# Recognizing an extradiol dioxygenase LigA domain with a nanobody

A surface that mixes exposed aromatic rings with charged side chains poses a chemical problem. A binder must cover the nonpolar groups while giving any polar group it buries a partner to replace the water it loses. The surface here is a largely helical site on a Chloroflexota protein that contains the LigA subunit domain of the extradiol ring-cleavage dioxygenase LigAB.

Target sequence: MSVYAIHKLLWLSEEDSEFRARLQSDPEEAMKGFAFTAEEVQALRNGDVHTLHQWGVSNFLMRVMPMHGLFGMTNETYRERIGKESPRLQV

Starting nanobody (VHH): QVQLQESGGGLVQAGGSLRLSCAASGYTFSTMSNGWYRQAPGKEREFVAAIDSNGVIFYADSVKGRFTISRDNAKNTVYLQMNSLKPEDTAVYYCAAIPSEYDPDLYWGQGTQVTVSS

Predicted starting complex, target first:
């Protein structure tokens, strides 16, 4: 599974203010511009940062989700969901 | 508390190079994700480059191919090598860090000025 599309979406939400506004107001429509799998859409839609982290999504980029309130995220829900005890696995 | 100290900024002519450094302390460096942002006068702070705790690297399109982010874990230091500099790269450059993968709080350095003259 490639996390490239997830990284691109998060990166655009930080760099492109027009894309960020679209993602904030209509996240389902904004996601249609990407070739996400059903699993990826579900994880994003639900703010499932634990699953995203397990897939190898960059925590530096994931932090933009609560920063901009994407998918309803806050710093509190991020801390609650991310999981402090998830091990870092080798390749 | 995370402490970040940037260095290496300055004045350089277009086409030149600079290497920025960001020394990190106060947390375990190996769990840290690091990035560089910049802010030009009258503009919003914008993303430049990042390297996460797993070593995954990202660049803004405007700097890709010209800038290189790297880490030296032995020195607890993050670098930004800036080549082929253009006047539009003029900005205050900020080091940023997330101390651990479980904490969404972003910590900032004080910034270092980079000025590229034509």
């Amino acid at each position: 599974m490639s996390v490239y599309a997830i990284h691109k979406l998060l990166w655009l939400s930080e760099e492109d203010s027009e894309f960020r506004a679209r993602l904030q107001s209509d996240p389902e429509e904004a996601m249609k511009g990407f070739a996400f799998t059903a699993e990826e859409v579900q994880a994003l839609r639900n703010g499932d940062v634990h699953t995203l982290h397990q897939w190898g999504v960059s925590n530096f980029l994931m932090r933009v989700m609560p920063m901009h309130g994407l998918f309803g995220m806050t710093n509190e829900t991020y801390r609650e969901r991310i999981g402090k005890e998830s091990p870092r696995l080798q390749v | 508390q995370v402490q970040l100290q940037e260095s290496g900024g300055g004045l350089v002519q277009a086409g030149g190079s600079l290497r920025l450094s960001c020394a990190a302390s106060g947390y375990t460096f190996s769990t840290m994700s690091n990035g560089w942002y910049r802010q030009a006068p009258g503009k919003e702070r914008e993303f430049v480059a990042a390297i996460d705790s797993n070593g995954v690297i990202f660049y803004a399109d405007s700097v890709k191919g010209r800038f290189t982010i790297s880490r030296d874990n032995a020195k607890n230091t993050v670098y930004l090598q800036m080549n082929s500099l253009k006047p539009e790269d003029t900005a205050v450059y900020y080091c940023a860090a997330i101390p651990s993968e479980y904490d969404p709080d972003l910590y900032w350095g004080q910034g270092t000025q980079v000025t590229v003259s034509s």

No binding measurements enter this account, and all structures and outcomes are computed predictions. Residues are numbered sequentially along each chain, without an antibody numbering scheme.

In the starting model, the nanobody's Ser33, Tyr37, Phe47, Ala50, Ile98 and Leu106 surround target Phe60. Its CDR2 loop lies against target His7, Ser58 and Leu61, while CDR3 reaches target Arg63, Tyr78, Arg79 and Ile82. Each round modifies the best design so far.

## Round 1: Y102L + L106R

Against the target, the Y102L + L106R form is predicted to perform worse than the starting design. In that design's CDR3, Tyr102 rests on target Ile82 and Gly83, and Leu106 on target Phe60 and Arg63. The variant cannot be placed reliably on the target, so its contacts are unknown. An arginine beside target Arg63 could be repelled, but the two substitutions are not separated here. Both are dropped.

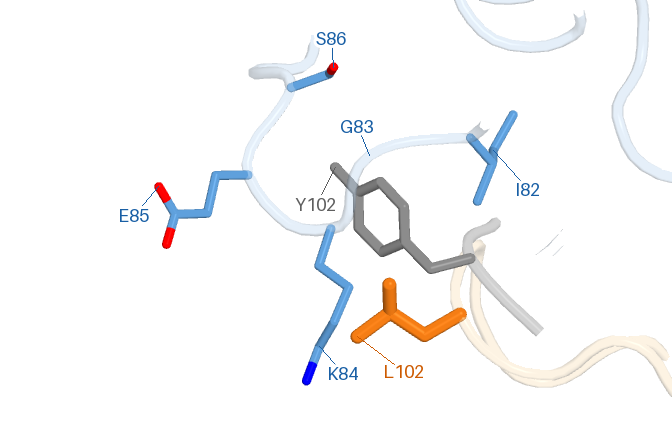
Y102L is laid onto the earlier design's pose near target Ile82 and Gly83, with the old side chain gray, the new one orange and target residues blue. Only one of the repeated predictions is pictured each time, with dashes for its possible hydrogen bonds; the discussion ignores those that don't recur across predictions.

## Round 2: I98Q + E101V

In the I98Q + E101V variant, the modelled bond with the target is stronger than in the starting design. In CDR3, Val101 keeps the glutamate's contacts with target His53 and Asn59, adds target Ile82, and hydrogen-bonds through its backbone to target Tyr78. Gln98 retains the isoleucine's contact with target Arg63 but leaves Phe60. Binder Asp103 also gains a salt bridge to target Arg79.

A small hydrophobic group plausibly suits the neighborhood of target Ile82 better than a carboxylate, though the gain belongs to the pair. Both substitutions are carried forward.

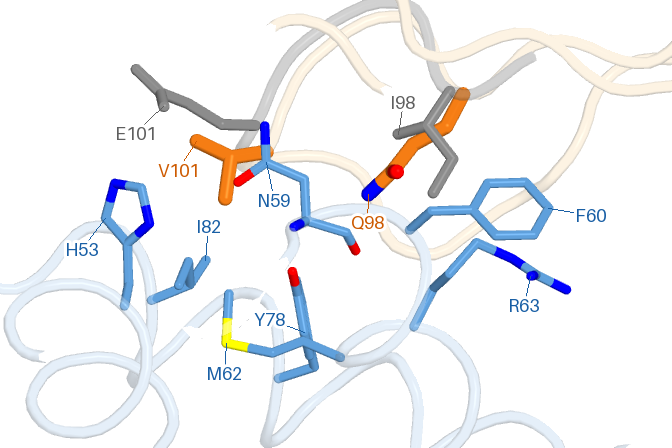
E101V and I98Q are shown with target His53, Asn59, Phe60, Arg63, Tyr78 and Ile82.

## Round 3: Q98N + L106D

Swapping in Q98N + L106D is expected to leave the nanobody a weaker binder than the best design so far. Asn98 touches target Arg63 as the glutamine does. Asp106 forms a salt bridge with that arginine but gives up the leucine's contact with target Phe60. Elsewhere, binder Asp61 comes close to the like charge of target Glu15. An ion pair may be poor compensation for uncovering an aromatic ring, and neither substitution is kept.

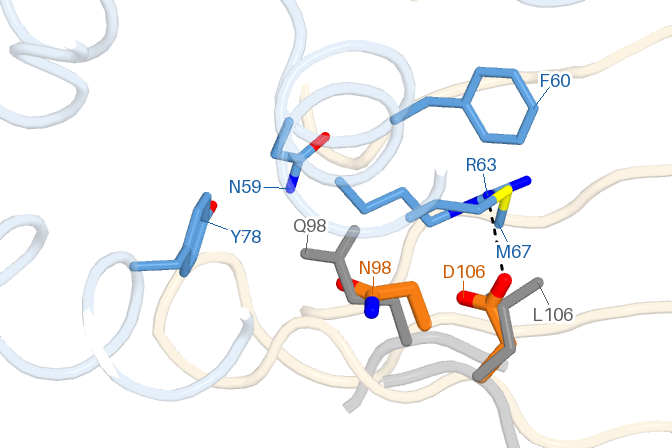
Q98N and L106D are shown near target Asn59, Phe60 and Arg63.

## Round 4: M32Y

The M32Y variant appears, by prediction, to bind the target less strongly than the best design so far. Neither methionine nor tyrosine at this CDR1 position touches the target consistently. Binder Pro104 picks up target Pro66 while Val101 loses target Ile82, which hints at an indirect shift of CDR3 without clearly explaining the result. Met32 stays.

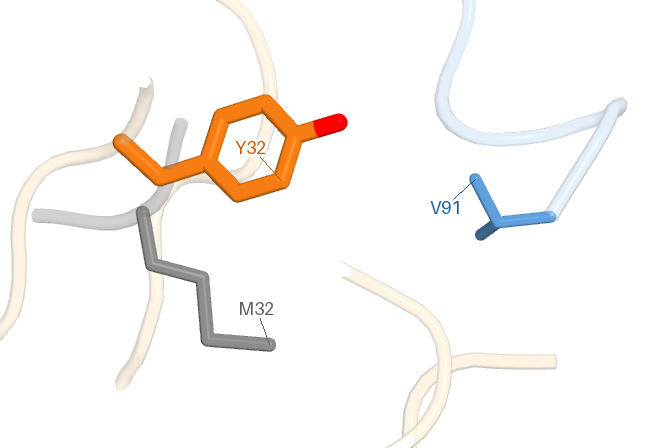
M32Y is shown with target Val91.

## Round 5: L106M

Against the target, the L106M form is computed to perform worse than the best design so far. Methionine keeps the leucine's contact with target Arg63 but misses Phe60. Binder Phe58 also loses target Ser58, and Asp105 loses a hydrogen bond to target Asn75. Hydrophobicity alone is evidently insufficient: branched leucine may fit against the ring in a way that neither flexible methionine nor aspartate can. Leu106 stays.

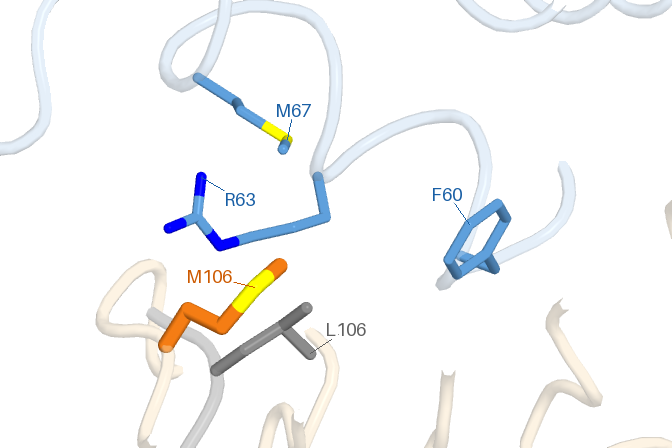
L106M is shown with target Phe60, Arg63 and Met67.

## Round 6: N54D + I57T + P104L

In the N54D + I57T + P104L variant, the predicted bond with the target is stronger than in the best design so far. In CDR2, where Asn54 and Ile57 have no lasting contacts, Asp54 forms a salt bridge with target Arg88 and Thr57 grazes target His7. In CDR3, Leu104 keeps the proline's contacts with target Asn75 and Tyr78 and exchanges Arg79 for Arg63 and Pro66.

Binder Asp52 gains a hydrogen bond to the backbone of target Asn59, while Asp103 loses its bridge to target Arg79. The new charge pairing and the leucine's longer reach could each contribute. All three substitutions are carried forward.

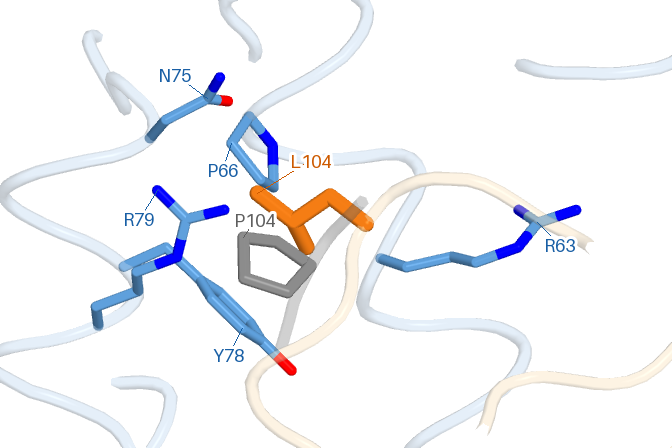
P104L is shown among target Arg63, Pro66, Asn75, Tyr78 and Arg79.

## Round 7: F58A

Swapping in F58A is expected to leave the nanobody a far stronger binder than the best design so far. Phe58, in CDR2, lies against target Tyr4, His7, Trp11 and Leu61, whereas alanine touches only His7. In the framework, Tyr37 gains packing on target Glu14 and Asp61 on target Tyr4, although some contacts elsewhere lapse.

The size of the gain is hard to read from these contacts. One interpretation is that the ring acts as a wedge, and removing it lets the framework settle against the target's first helix. Ala58 is carried forward.

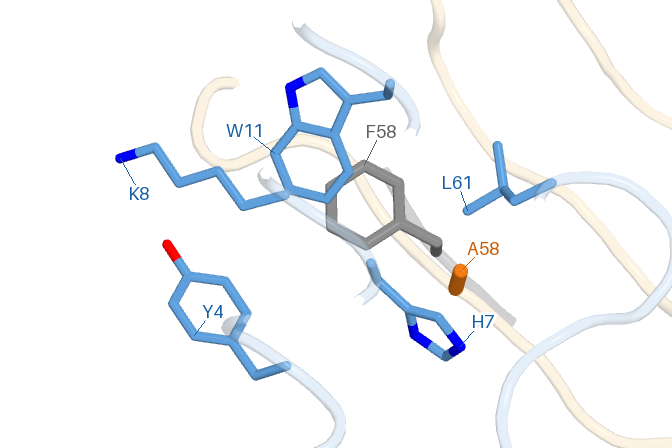
F58A is shown beside target Tyr4, His7, Lys8, Trp11 and Leu61.

## Round 8: D52L + Y59E + Q98L

In the model, the D52L + Y59E + Q98L variant seems to bind far less strongly than the best design so far. Asp52, in CDR2, hydrogen-bonds to target Ser58 and to the backbone of target Asn59 and Phe60, and forms a salt bridge with target Arg88. Leucine can make none of these bonds and merely leans on Ser58.

The other positions change little. Glu59 skims target Trp11 as the tyrosine does, and Leu98 rests on target Phe60, as Gln98 now does. The lost polar network is thus the likeliest cause, and all three are discarded.

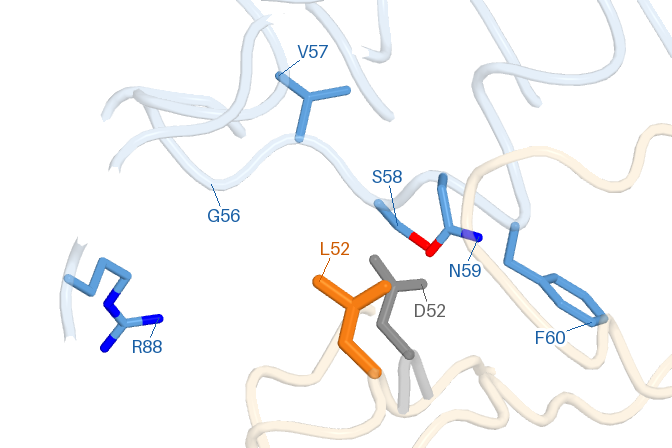
D52L is shown with target Ser58, Asn59, Phe60 and Arg88.

## Round 9: N34D + G35R + L106M

Against the target, the N34D + G35R + L106M form is predicted to perform far worse than the best design so far. Asn34 and Gly35, in CDR1, sit at the fringe of target Phe60, and Leu106 lies against it. No dependable binding geometry emerges for the variant. L106M is already unfavorable alone, and new charge and bulk near the ring may compound the damage. None is retained.

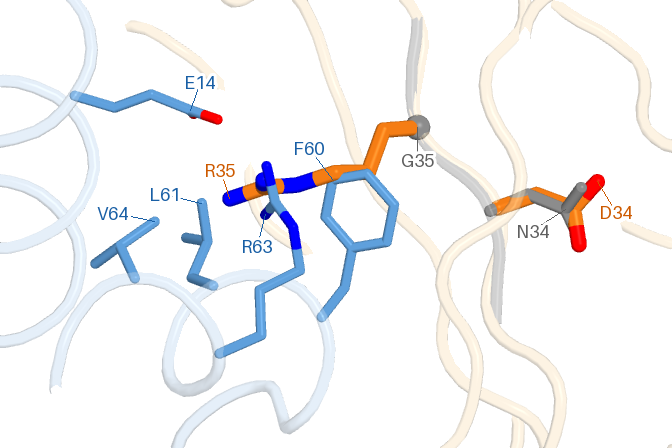
G35R and N34D are laid onto the earlier design's pose near target Glu14, Phe60, Leu61 and Arg63.

## Round 10: Y59H + Y102L

In the Y59H + Y102L variant, the computed bond with the target is about as strong as in the best design so far. His59, like the tyrosine, only brushes target Trp11, though binder Asp61 loses its contact with that ring. Leu102 preserves a backbone hydrogen bond to target Arg79, which needs no particular side chain, and adds packing there.

This tolerance points to L106R as the likelier liability in round 1, although the surrounding design differs. Both tyrosines stay.

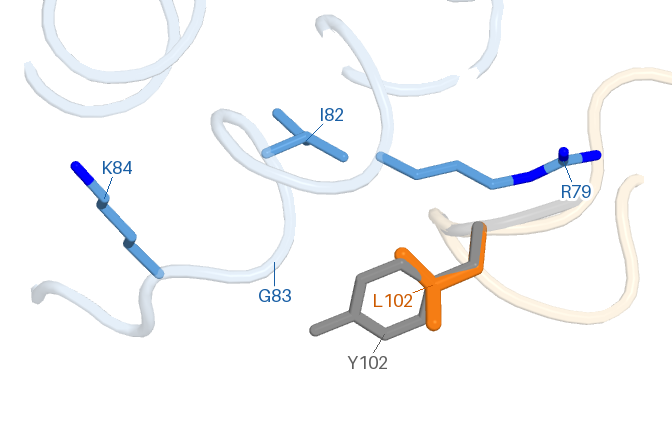
Y102L is shown with target Arg79, Ile82, Gly83 and Lys84.

## Round 11: T31R

Swapping in T31R should, by prediction, leave the nanobody about as good a binder as the best design so far. Neither residue at this CDR1 position holds a contact with the target, so the added charge probably stays in solvent. Thr31 is retained.

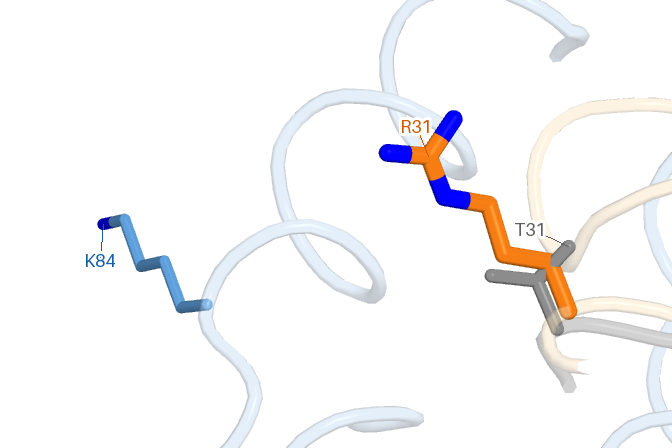
T31R is shown with target Lys84.

## Round 12: D52Y

The D52Y variant is predicted to bind the target far less strongly than the best design so far. The model finds no convincing placement for it. A bulky, neutral ring presumably cannot reproduce the aspartate's bonds to target Ser58, Arg88 and the adjoining backbone. Asp52 stays.

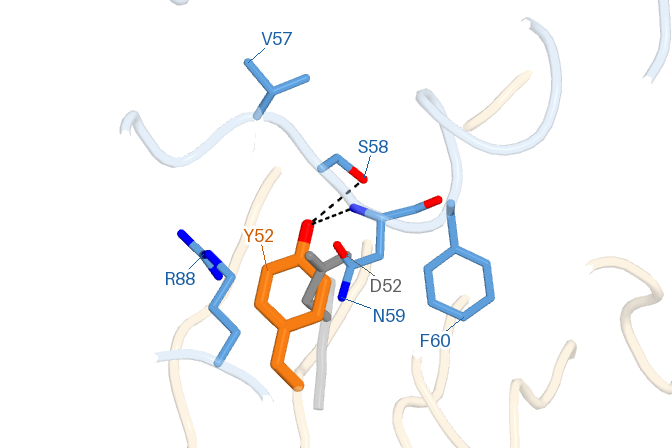
D52Y is shown with target Val57, Ser58, Asn59, Phe60 and Arg88.

## Round 13: T31V + Q98I + P99L

Against the target, the T31V + Q98I + P99L form is computed to perform on a par with the best design so far. Binder positions 31 and 99 stay clear of the target before and after. Ile98 takes over the glutamine's contact with target Phe60, and binder Ala96 also reaches the ring.

Since restoring isoleucine has no evident cost here, E101V may be the more important half of round 2. The design is left unchanged.

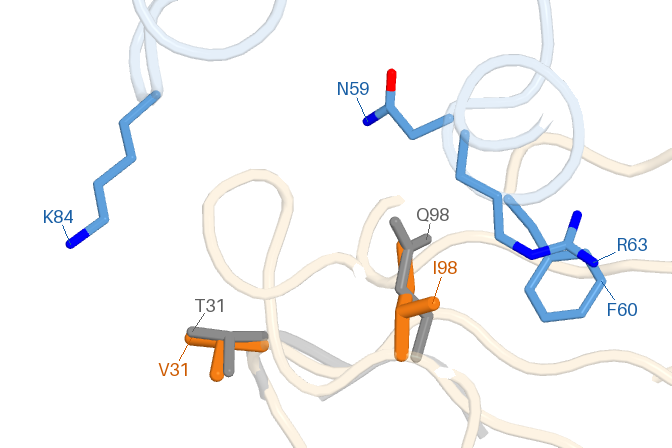
Q98I and T31V are shown with target Asn59, Phe60, Arg63 and Lys84.

## Round 14: D52Q + V56H + V101Q

In the D52Q + V56H + V101Q variant, the modelled bond with the target is far weaker than in the best design so far. Gln52 still bonds to the backbone of target Asn59, but loses the hydrogen bonds to Ser58 and the Phe60 backbone, along with the Arg88 salt bridge. In CDR2, His56 also gives up the valine's packing on target Arg88 and only skirts target Gly56 and Gln90.

Gln101 keeps the valine's contacts and adds hydrogen bonds to target Tyr78 and Ile82. The losses in CDR2 probably outweigh these, and all three substitutions are dropped.

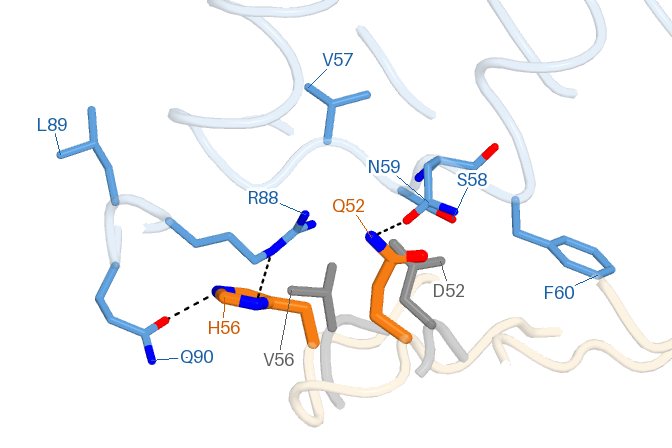
D52Q and V56H are shown near target Ser58, Asn59, Phe60, Arg88 and Gln90.

## Round 15: Y59R

Swapping in Y59R is expected to leave the nanobody roughly as good a binder as the best design so far. Arginine, like tyrosine and histidine at this CDR2 position, makes only glancing contact with target Trp11, so its chemistry seems to matter little. Tyr59 stays.

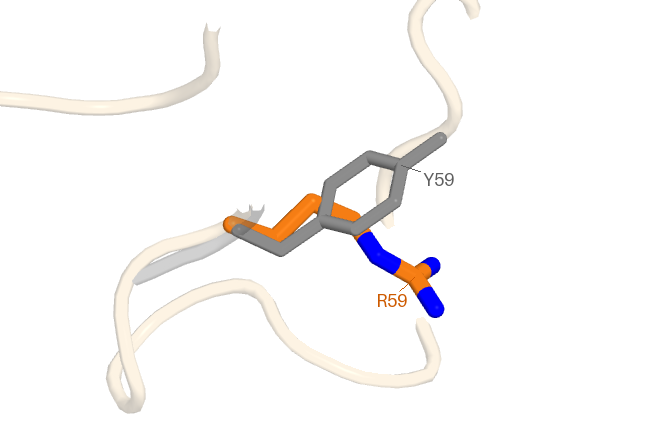
Y59R is shown with no target residue close enough to be drawn.

## Round 16: D52N

The D52N variant appears, in the prediction, to bind far less strongly than the best design so far. Asparagine has nearly the aspartate's shape and still hydrogen-bonds to target Ser58, Asn59 and the Phe60 backbone. However, the salt bridge to target Arg88 disappears, as does binder Val56's packing on that arginine. New hydrogen bonds from binder Ser33 and Gln98 to target Asn59 do not compensate.

With size almost unchanged, the negative charge is the probable requirement, consistent with the leucine, tyrosine and glutamine variants. Asp52 stays.

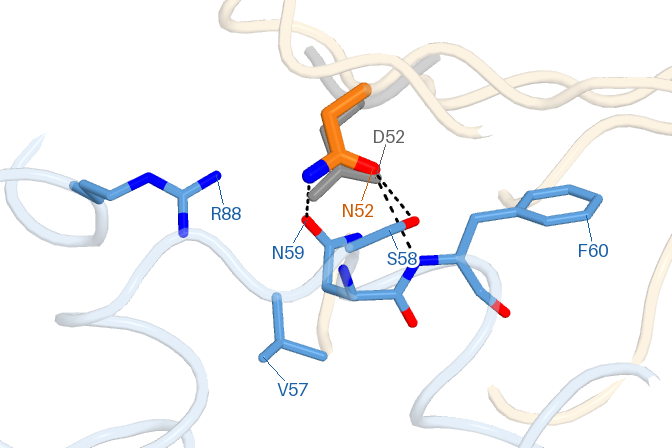
D52N is shown with target Val57, Ser58, Asn59, Phe60 and Arg88.

## What the target wants from a binder

The best design overall comes from round 7 and carries N54D + I57T + F58A + I98Q + E101V + P104L. It is predicted to bind far better than the starting nanobody, with a confidently modelled interface.

Final sequence: QVQLQESGGGLVQAGGSLRLSCAASGYTFSTMSNGWYRQAPGKEREFVAAIDSDGVTAYADSVKGRFTISRDNAKNTVYLQMNSLKPEDTAVYYCAAQPSVYDLDLYWGQGTQVTVSS

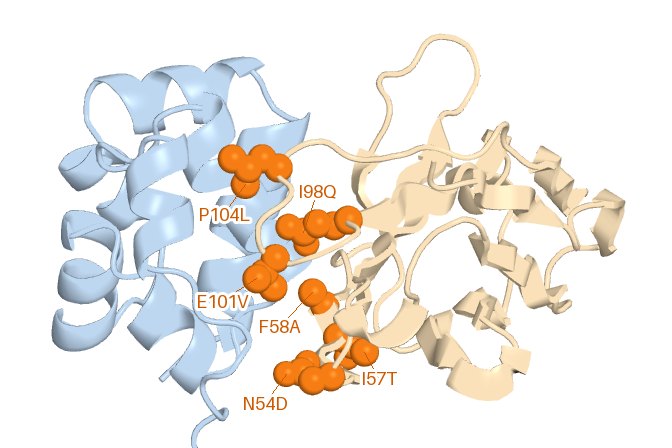
The final complex is shown with the target pale blue, the binder pale orange and the side chains that differ from the start as orange spheres.

The predictions favor an aspartate at binder position 52, bonded to target Ser58, the following backbone and Arg88, with binder Asp54 and Val56 also engaging that arginine. They favor enclosing target Phe60 with binder Ser33, Tyr37, Ala50, Gln98 and, particularly, a leucine at 106.

A small side chain is preferred at binder position 58. Around it, framework Phe47, Ala60 and Asp61 meet target Trp11, and Asp61 also bonds to target Tyr4 and Lys8, although these framework positions are untested. In CDR3, Val101 against target Ile82 and Leu104 against target Pro66 and Tyr78 supply aliphatic packing, with the caveat that each arrives alongside other substitutions. Binder positions 31, 59, 99 and 102 appear tolerant.

The predictions argue against neutralizing Asp52, replacing Leu106, restoring the ring at 58, putting tyrosine at 32 and, less certainly, adding charge or bulk at 34 and 35.